Replacing side chains in a nanobody against a Leptospiraceae DUF309 protein

A largely helical surface that mixes greasy leucines with charged side chains poses a double problem: a binder has to cover the hydrocarbon without stranding the charges away from water. The target here, a DUF309 domain-containing protein from a Leptospiraceae bacterium, presents such a surface to a 115-residue nanobody. All structures and binding effects described below are predicted by computation, and none has been measured.

Target sequence: MQGGDQSPIPRPSPFELERFARAINAQQFYEAHEILEEAWIALGRPRPSFVQGLVQLAAGLEQLKRNNTFGARTLTQRGLENCSLDPSGLPGPAYRFLQEMKEYAEAGFQGPYPEIRHETSSD

Starting nanobody: EVQLVESGGGLVQTGDSLRLSCAASGSTSDFLVMAWFRQAPGKQRELVARVGFSGNAKYADFAKVRFTISRDTAKQTVYLQMSSLRPEDTAVYYCAVIDLLKKYWGQGTQVTVSS

Predicted starting complex, target first:
Amino acid sequence: MQGGDQSPIPRPSPFELERFARAINAQQFYEAHEILEEAWIALGRPRPSFVQGLVQLAAGLEQLKRNNTFGARTLTQRGLENCSLDPSGLPGPAYRFLQEMKEYAEAGFQGPYPEIRHETSSD
Amino acid sequence: EVQLVESGGGLVQTGDSLRLSCAASGSTSDFLVMAWFRQAPGKQRELVARVGFSGNAKYADFAKVRFTISRDTAKQTVYLQMSSLRPEDTAVYYCAVIDLLKKYWGQGTQVTVSS
């Protein structure tokens, strides 16, 4: 029987995802885009994938920073679509960021930029 | 709590056309992906076509030439225009909508194509 038992699409390393999150939270959206674009290329440019989607979301935020709301909307929509179509699913912090990005776009990109938040233990 | 209402299925002859419609209700958010799937007797459910909020469409190989997917975002409605129907297109056609990890399915509409 042919390979119905394949592993999920490879993911960026936790280090790469952490670097991306730091760049997003520092509003360094071009750098965030570059970090995961390099990872996406190294993974073989999987399509659709959540990593491709995150690259597009970072590009969308950069366009918004440059006052290109039309470009921001287009890239944000494409980024969210790619994340939602990834058959391997999404990491939990990425899901919360995607929800914030979706709500941000629906509100017309009003208010502060979305951030990627870790859940923290108060221990 | 999204409800999907499908219509347009039926019995037709080889070479006929049909237009399927599916209206989504019960949510205020724009769905990221709207899609049609089909399941023939004894087969797995398979993608026919999907269309994202940005308007980009993707088709299964069997549908690329004969079928057209479209959406009306204001009405949250997706359409499947099927042309040059063949007996192998006989299946239950299911509407699906996707909003991030939340996926919703319609009850399906039967399309039967006679020789």

Numbering runs sequentially along each chain, without an antibody scheme. Replacements are always in the nanobody, whose binding loops are CDR1, CDR2 and CDR3. Each variant is built on the running best, initially the starting design, and compared with it.

The first variant combines Leu32Thr in CDR1 with Ile98Val in CDR3. Leu32 rests against the target's Leu80, while Ile98 grazes its Ser84 and Leu85. Predicted affinity falls, and the starting design stays. No reliable binding geometry emerges; both replacements remove hydrocarbon, which may weaken the cover over the target's leucines.

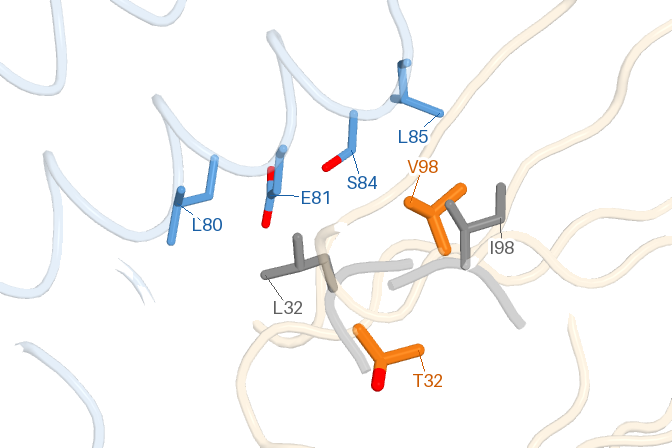
Ile98Val and Leu32Thr near the target's Leu80, Ser84 and Leu85, with old side chains gray, new ones orange and target residues blue. Each close-up shows one of several predicted models, with close polar atoms joined by dashes; the description keeps to bonds found in a majority of the models.

Next come Asp30Glu in CDR1, at the fringe of the target's Lys102 and Glu106, and Leu100Asn in CDR3, where the leucine nestles against the target's Tyr95, Leu98 and Gln99. The predicted effect is negative. The variant cannot be placed with confidence, plausibly because a polar amide is a poor substitute for leucine on this partly greasy patch.

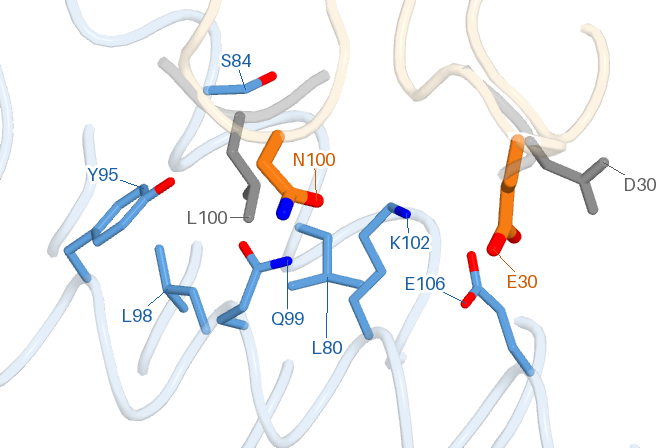
Leu100Asn and Asp30Glu, overlaid on the earlier pose, near the target's Tyr95, Leu98, Gln99 and Lys102.

Gly52Tyr enlarges a CDR2 residue that just reaches the target's Glu81, and Leu101His alters a CDR3 residue lying against the target's Leu90 and Tyr95. Predicted affinity falls sharply, leaving the arrangement uncertain. Crowding at 52 or added polarity at 101 could be responsible.

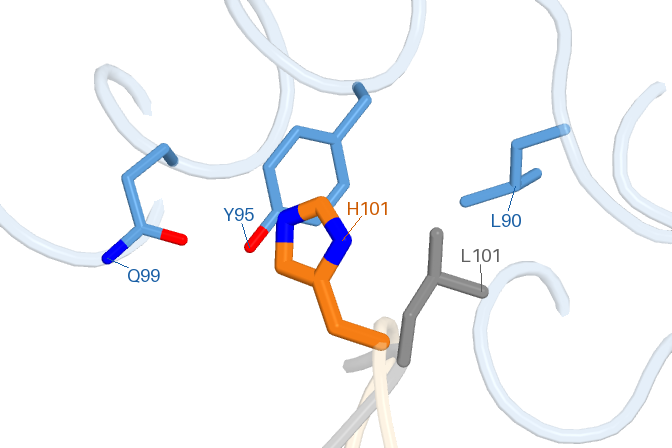
Leu101His, overlaid on the earlier pose, with the target's Leu90, Tyr95 and Gln99.

Leu101Ala shortens that same leucine, alongside Ala57Thr at a CDR2 position with no lasting target contact. Predicted affinity rises, and this becomes the running best. Ala101 keeps only the contact with the target's Tyr95, and Thr57 stays clear. Elsewhere, Ser29 gains a hydrogen bond to the target's Glu106, Phe31 meets its Lys102 and Phe53 its Leu80. A smaller residue at 101 may let the loops settle differently, though the threonine could contribute.

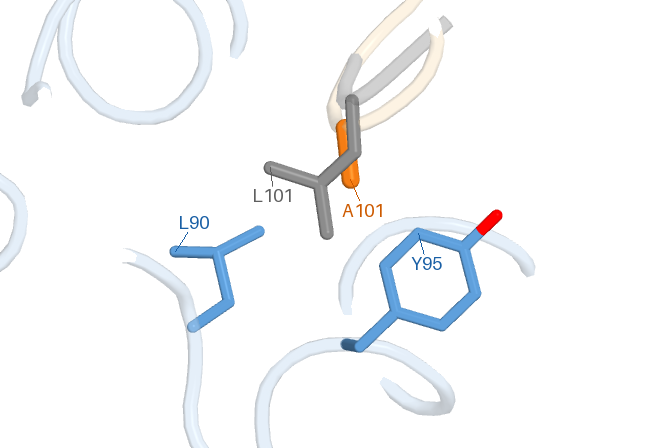
Leu101Ala beside the target's Leu90 and Tyr95.

Asp99Pro and Lys102Pro both lie in CDR3. Asp99 forms a salt bridge with the target's Lys102, whereas the nanobody's own Lys102 has no regular partner. The predicted effect is strongly negative, with no dependable model of the complex. The charge pair is necessarily lost, and the prolines may also distort the loop.

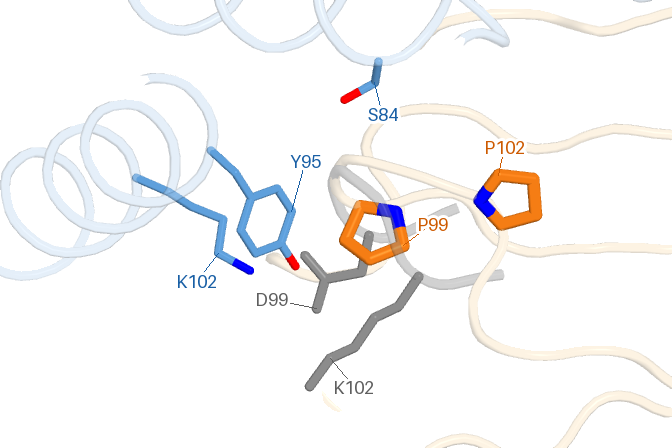
Asp99Pro and Lys102Pro near the target's Ser84, Tyr95 and Lys102.

The following variant pairs Gly52Asn, at the edge of the target's Glu81, with Ile98Thr, where the isoleucine brushes the target's Ser84. Predicted affinity falls steeply, and the binding mode is unresolved. Glycine may allow a close approach that asparagine blocks, and threonine offers less nonpolar surface than isoleucine.

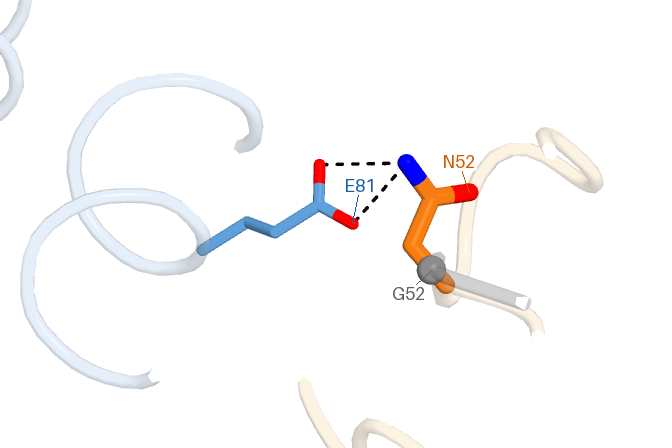
Gly52Asn next to the target's Glu81.

Ser29Lys in CDR1 and Ser54Arg in CDR2 replace serines that hydrogen-bond to the target's Glu106 and Glu81, respectively. The predicted effect is negative, and no trustworthy geometry results. Positive charges might seem suited to glutamates, but these long side chains may overshoot their partners or meet the target's nearby lysine and arginines.

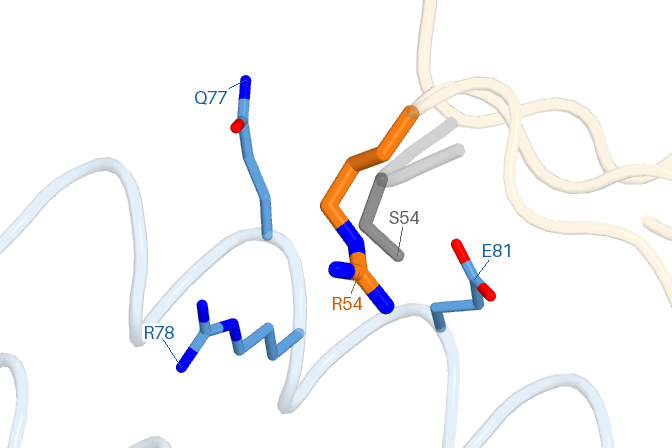
Ser54Arg with the target's Gln77, Arg78 and Glu81.

Arg50Phe changes a CDR2 residue that leans on the target's Leu85, and Lys102Gln changes the unengaged CDR3 lysine. Predicted affinity is essentially unchanged, so neither is kept. Phe50 still covers the leucine and Gln102 finds no partner, while Phe53 loses the target's Leu80 and Leu100 its Lys102. Arginine's hydrocarbon stem may matter more here than its charge.

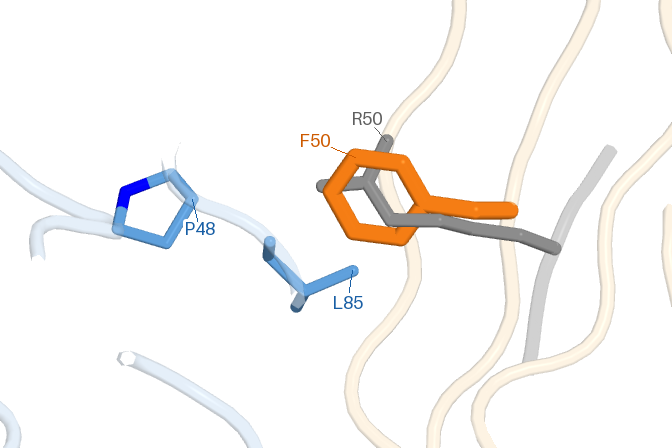
Arg50Phe with the target's Pro48 and Leu85.

Ser54Pro replaces the serine whose backbone and side chain both hydrogen-bond to the target's Glu81. It comes with Lys103Tyr, at a CDR3 position without consistent contact. The predicted effect is positive, making this the running best. Neither new residue engages the target steadily, but Asn56 now hydrogen-bonds to the target's Glu81, Val33 lies against that glutamate, and Phe53 reaches the target's Arg78. Phe53 gives up the target's Leu80, Leu100 its Lys102 and Ala101 its Tyr95. Proline may reshape CDR2 favorably, although its share cannot be separated from the tyrosine's.

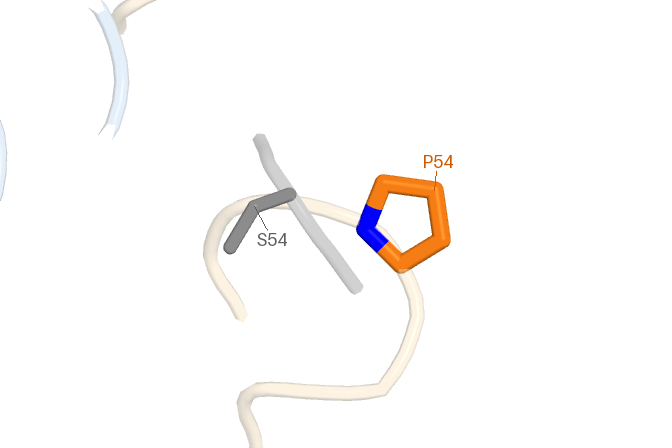
Ser54Pro, with the old binder overlaid on the new pose and no target residue close enough to draw.

Ser29Pro removes the hydroxyl bonded to the target's Glu106, while Gly52Asn again adds an amide beside its Glu81. Predicted affinity falls a long way, and the nanobody has no convincing placement. Proline cannot donate a hydrogen bond, but the asparagine may be just as costly.

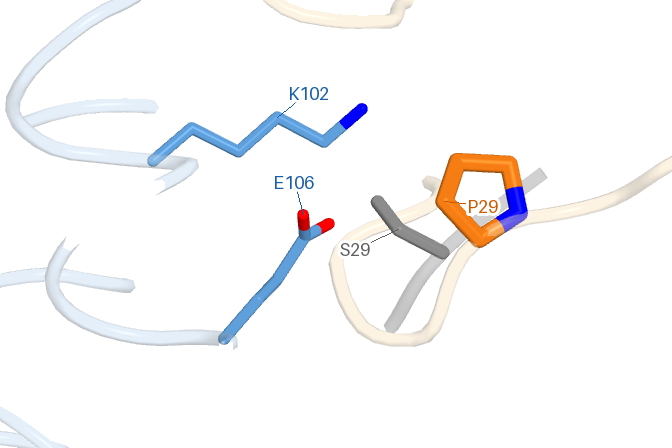
Ser29Pro near the target's Lys102 and Glu106.

In CDR3, Ile98Tyr and Asp99His put rings in place of the residues that touch the target's Ser84 and pair with its Lys102. The predicted effect is strongly negative. No clear complex is obtained; histidine lacks the negative charge for the salt bridge, and tyrosine may be too bulky.

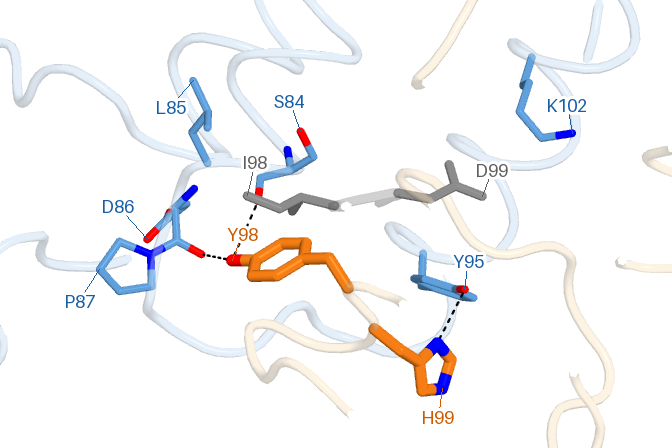
Ile98Tyr and Asp99His near the target's Ser84, Leu85 and Lys102.

Phe31Ser and Phe53Met each remove a ring. Phe31 in CDR1 spans the target's Arg73, Gln77, Leu80, Ala105 and Glu106, and Phe53 in CDR2 lies along its Gln77, Arg78 and Glu81. Predicted affinity falls. Met53 preserves the old contacts, including a backbone hydrogen bond to the target's Glu81, but Ser31 reaches only its Leu80. Ala101 also stops resting on the target's Ser84, and Tyr103 picks up its Gly3. The lost coverage at 31 is the likelier cause.

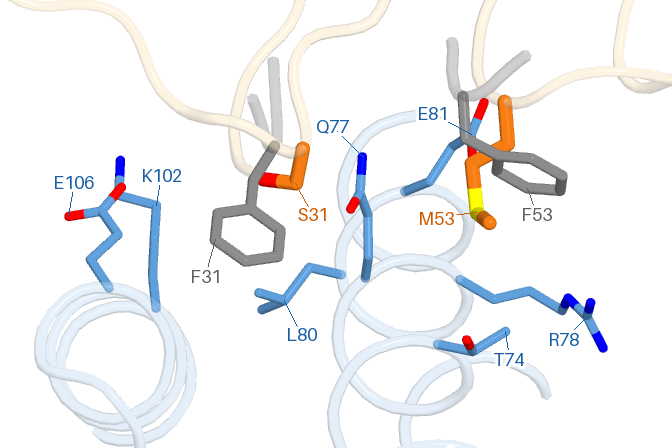
Phe31Ser and Phe53Met with the target's Gln77, Arg78, Leu80, Glu81 and Glu106.

Gly52Gln, beside the target's Glu81, is joined by Ala101Gly. The alanine now touches the target's Ser84, Gly89 and Leu90 and shares a backbone hydrogen bond with that serine. Predicted affinity falls markedly. Gln52 contacts the target's Glu81 and bonds to its Gln77 backbone, but Phe53 loses its bond to that glutamate and its contact with the target's Arg78, and Val33 leaves the target's Leu85. Gly101 retains only the backbone bond. The new contacts apparently fail to repay those lost.

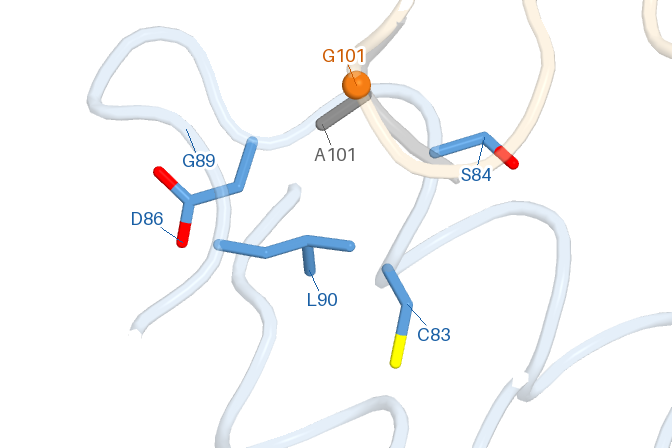
Ala101Gly with the target's Ser84, Gly89 and Leu90.

Thr28Ser and Leu32Ile are conservative CDR1 replacements. Thr28 has no persistent contact, and Leu32 now only skims the target's Lys102. Predicted affinity rises, and both enter the running best. Ser28 remains unengaged and Ile32 faintly touches the target's Glu81, so the contacts do not explain the gain.

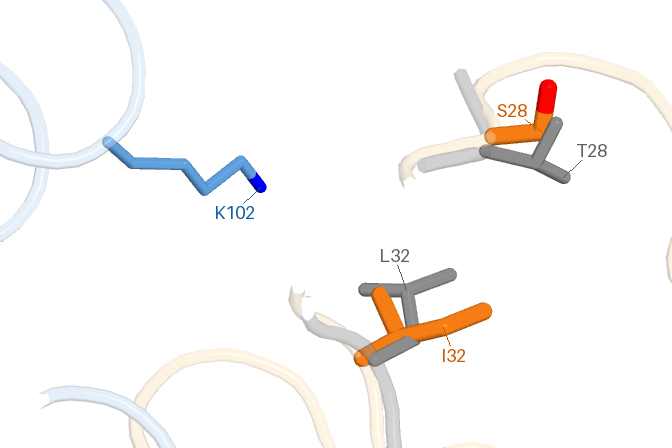
Leu32Ile and Thr28Ser with the target's Lys102.

Gly52Tyr returns near the target's Glu81, this time with Ala101Lys, where the alanine sits against the target's Ser84 and Leu90. The predicted effect is heavily negative, and the fit is undetermined. Either larger side chain could obstruct approach, and lysine also brings charge toward a leucine.

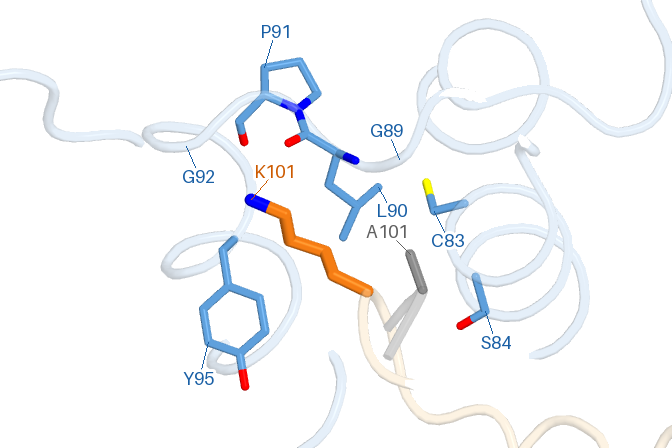
Ala101Lys, overlaid on the earlier pose, near the target's Ser84, Leu90 and Tyr95.

Phe31Gln replaces the ring stretching from the target's Arg73 and Leu80 to its Lys102 and Glu106, while Ala101Leu restores the original residue by the target's Ser84 and Leu90. Predicted affinity falls sharply, without a credible geometry. Glutamine probably cannot supply the ring's broad nonpolar face, and leucine may no longer fit the resettled loop.

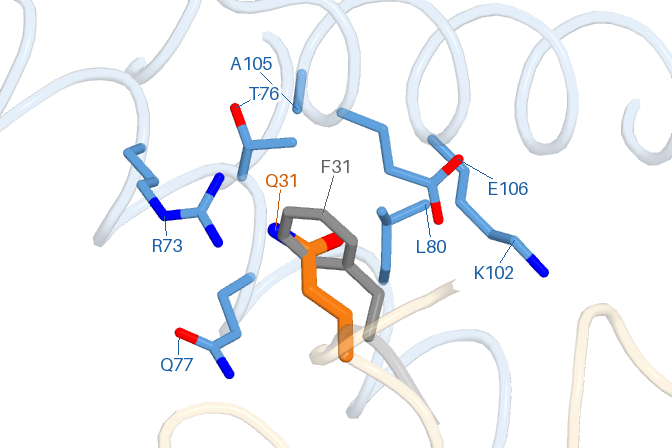
Phe31Gln, overlaid on the earlier pose, among the target's Arg73, Gln77, Leu80, Lys102 and Glu106.

Ile98His alters the CDR3 residue lying on the target's Ser84 and Leu85, and Tyr103Gln alters one with no stable contact. The predicted effect is strongly negative. The nanobody shifts: His98 keeps only the target's Leu85, and Gln103 stays unengaged. Ser29 and Asp30 abandon their bonds to the target's Glu106, Arg73 and Gln77 for its Lys102, and Ile32 meets its Leu80. A poorer fit at 98 may thus be felt as far away as CDR1.

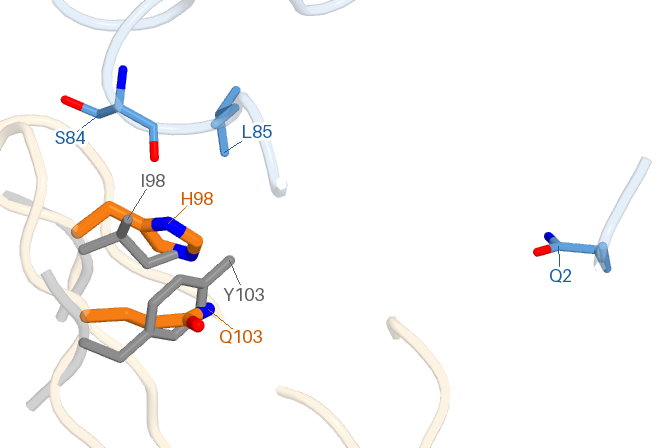
Ile98His and Tyr103Gln with the target's Gln2, Ser84 and Leu85.

Gly52Tyr and Asn56Tyr flank the target's Glu81, which the glycine grazes and the asparagine hydrogen-bonds. Predicted affinity falls substantially. Tyr52 touches and bonds to the glutamate, but Tyr56 merely brushes the target's Arg78, and Phe53 loses its backbone bond. As with glutamine, a side chain at 52 seems to displace a useful interaction.

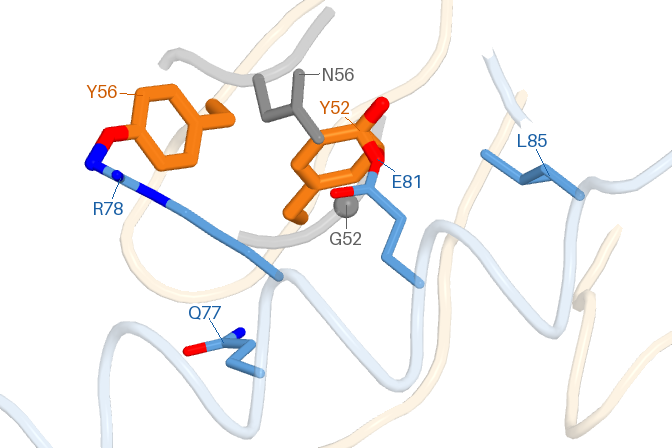
Gly52Tyr and Asn56Tyr with the target's Gln77, Arg78, Glu81 and Leu85.

Arg50Ile changes the residue against the target's Leu85, and Asp99Tyr replaces the partner of its Lys102. The predicted effect is again strongly negative, with no well-defined complex. Since phenylalanine was tolerated at 50, the missing salt bridge is the stronger suspect, though branched isoleucine may also fit poorly.

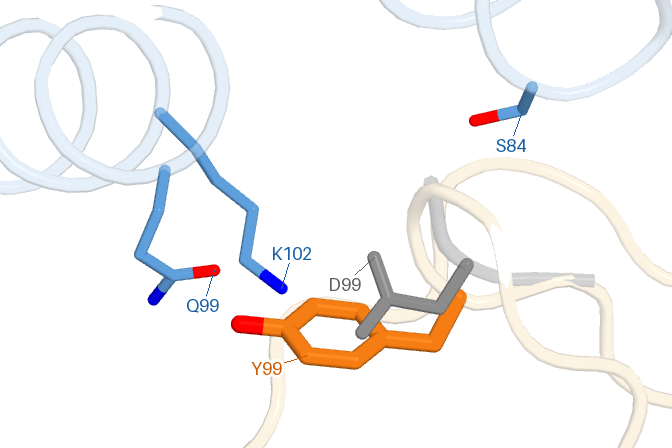
Asp99Tyr, overlaid on the earlier pose, near the target's Ser84, Gln99 and Lys102.

The best design overall carries Thr28Ser, Leu32Ile, Ser54Pro, Ala57Thr, Leu101Ala and Lys103Tyr. Its predicted affinity is far above that of the start, though confidence in the modelled interface is only moderate.

Final nanobody: EVQLVESGGGLVQTGDSLRLSCAASGSSSDFIVMAWFRQAPGKQRELVARVGFPGNTKYADFAKVRFTISRDTAKQTVYLQMSSLRPEDTAVYYCAVIDLAKYYWGQGTQVTVSS

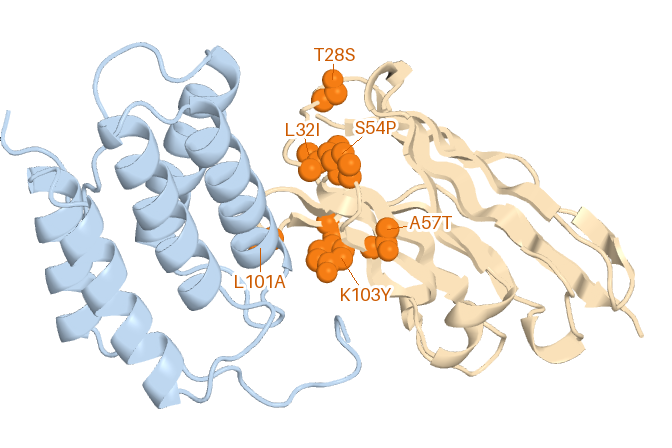
The final complex, target pale blue and nanobody pale orange, with side chains that differ from the start as orange spheres.

Because replacements came in pairs, the preferences at single positions remain inferences. The predictions favor a broad nonpolar side chain at 31 over the target's Leu80 and its neighbors, and aliphatic residues at 98 and 100 against the target's Leu85 and its Tyr95 and Leu98. At 101 they favor small alanine, which touches the target's Leu90 while its backbone bonds to the target's Ser84. Val33 and Arg50 help cover the target's Leu85, and Phe53 lies along the helix bearing its Glu81.

Around these contacts, the predictions favor short polar partners: Asp99 for the target's Lys102, Asp30 for its Arg73, Ser29 for its Glu106, and Asn56 with the Phe53 backbone for its Glu81. They argue against removing the charge at 99, making the greasy positions polar, or giving Gly52 a side chain, even one that makes a hydrogen bond of its own.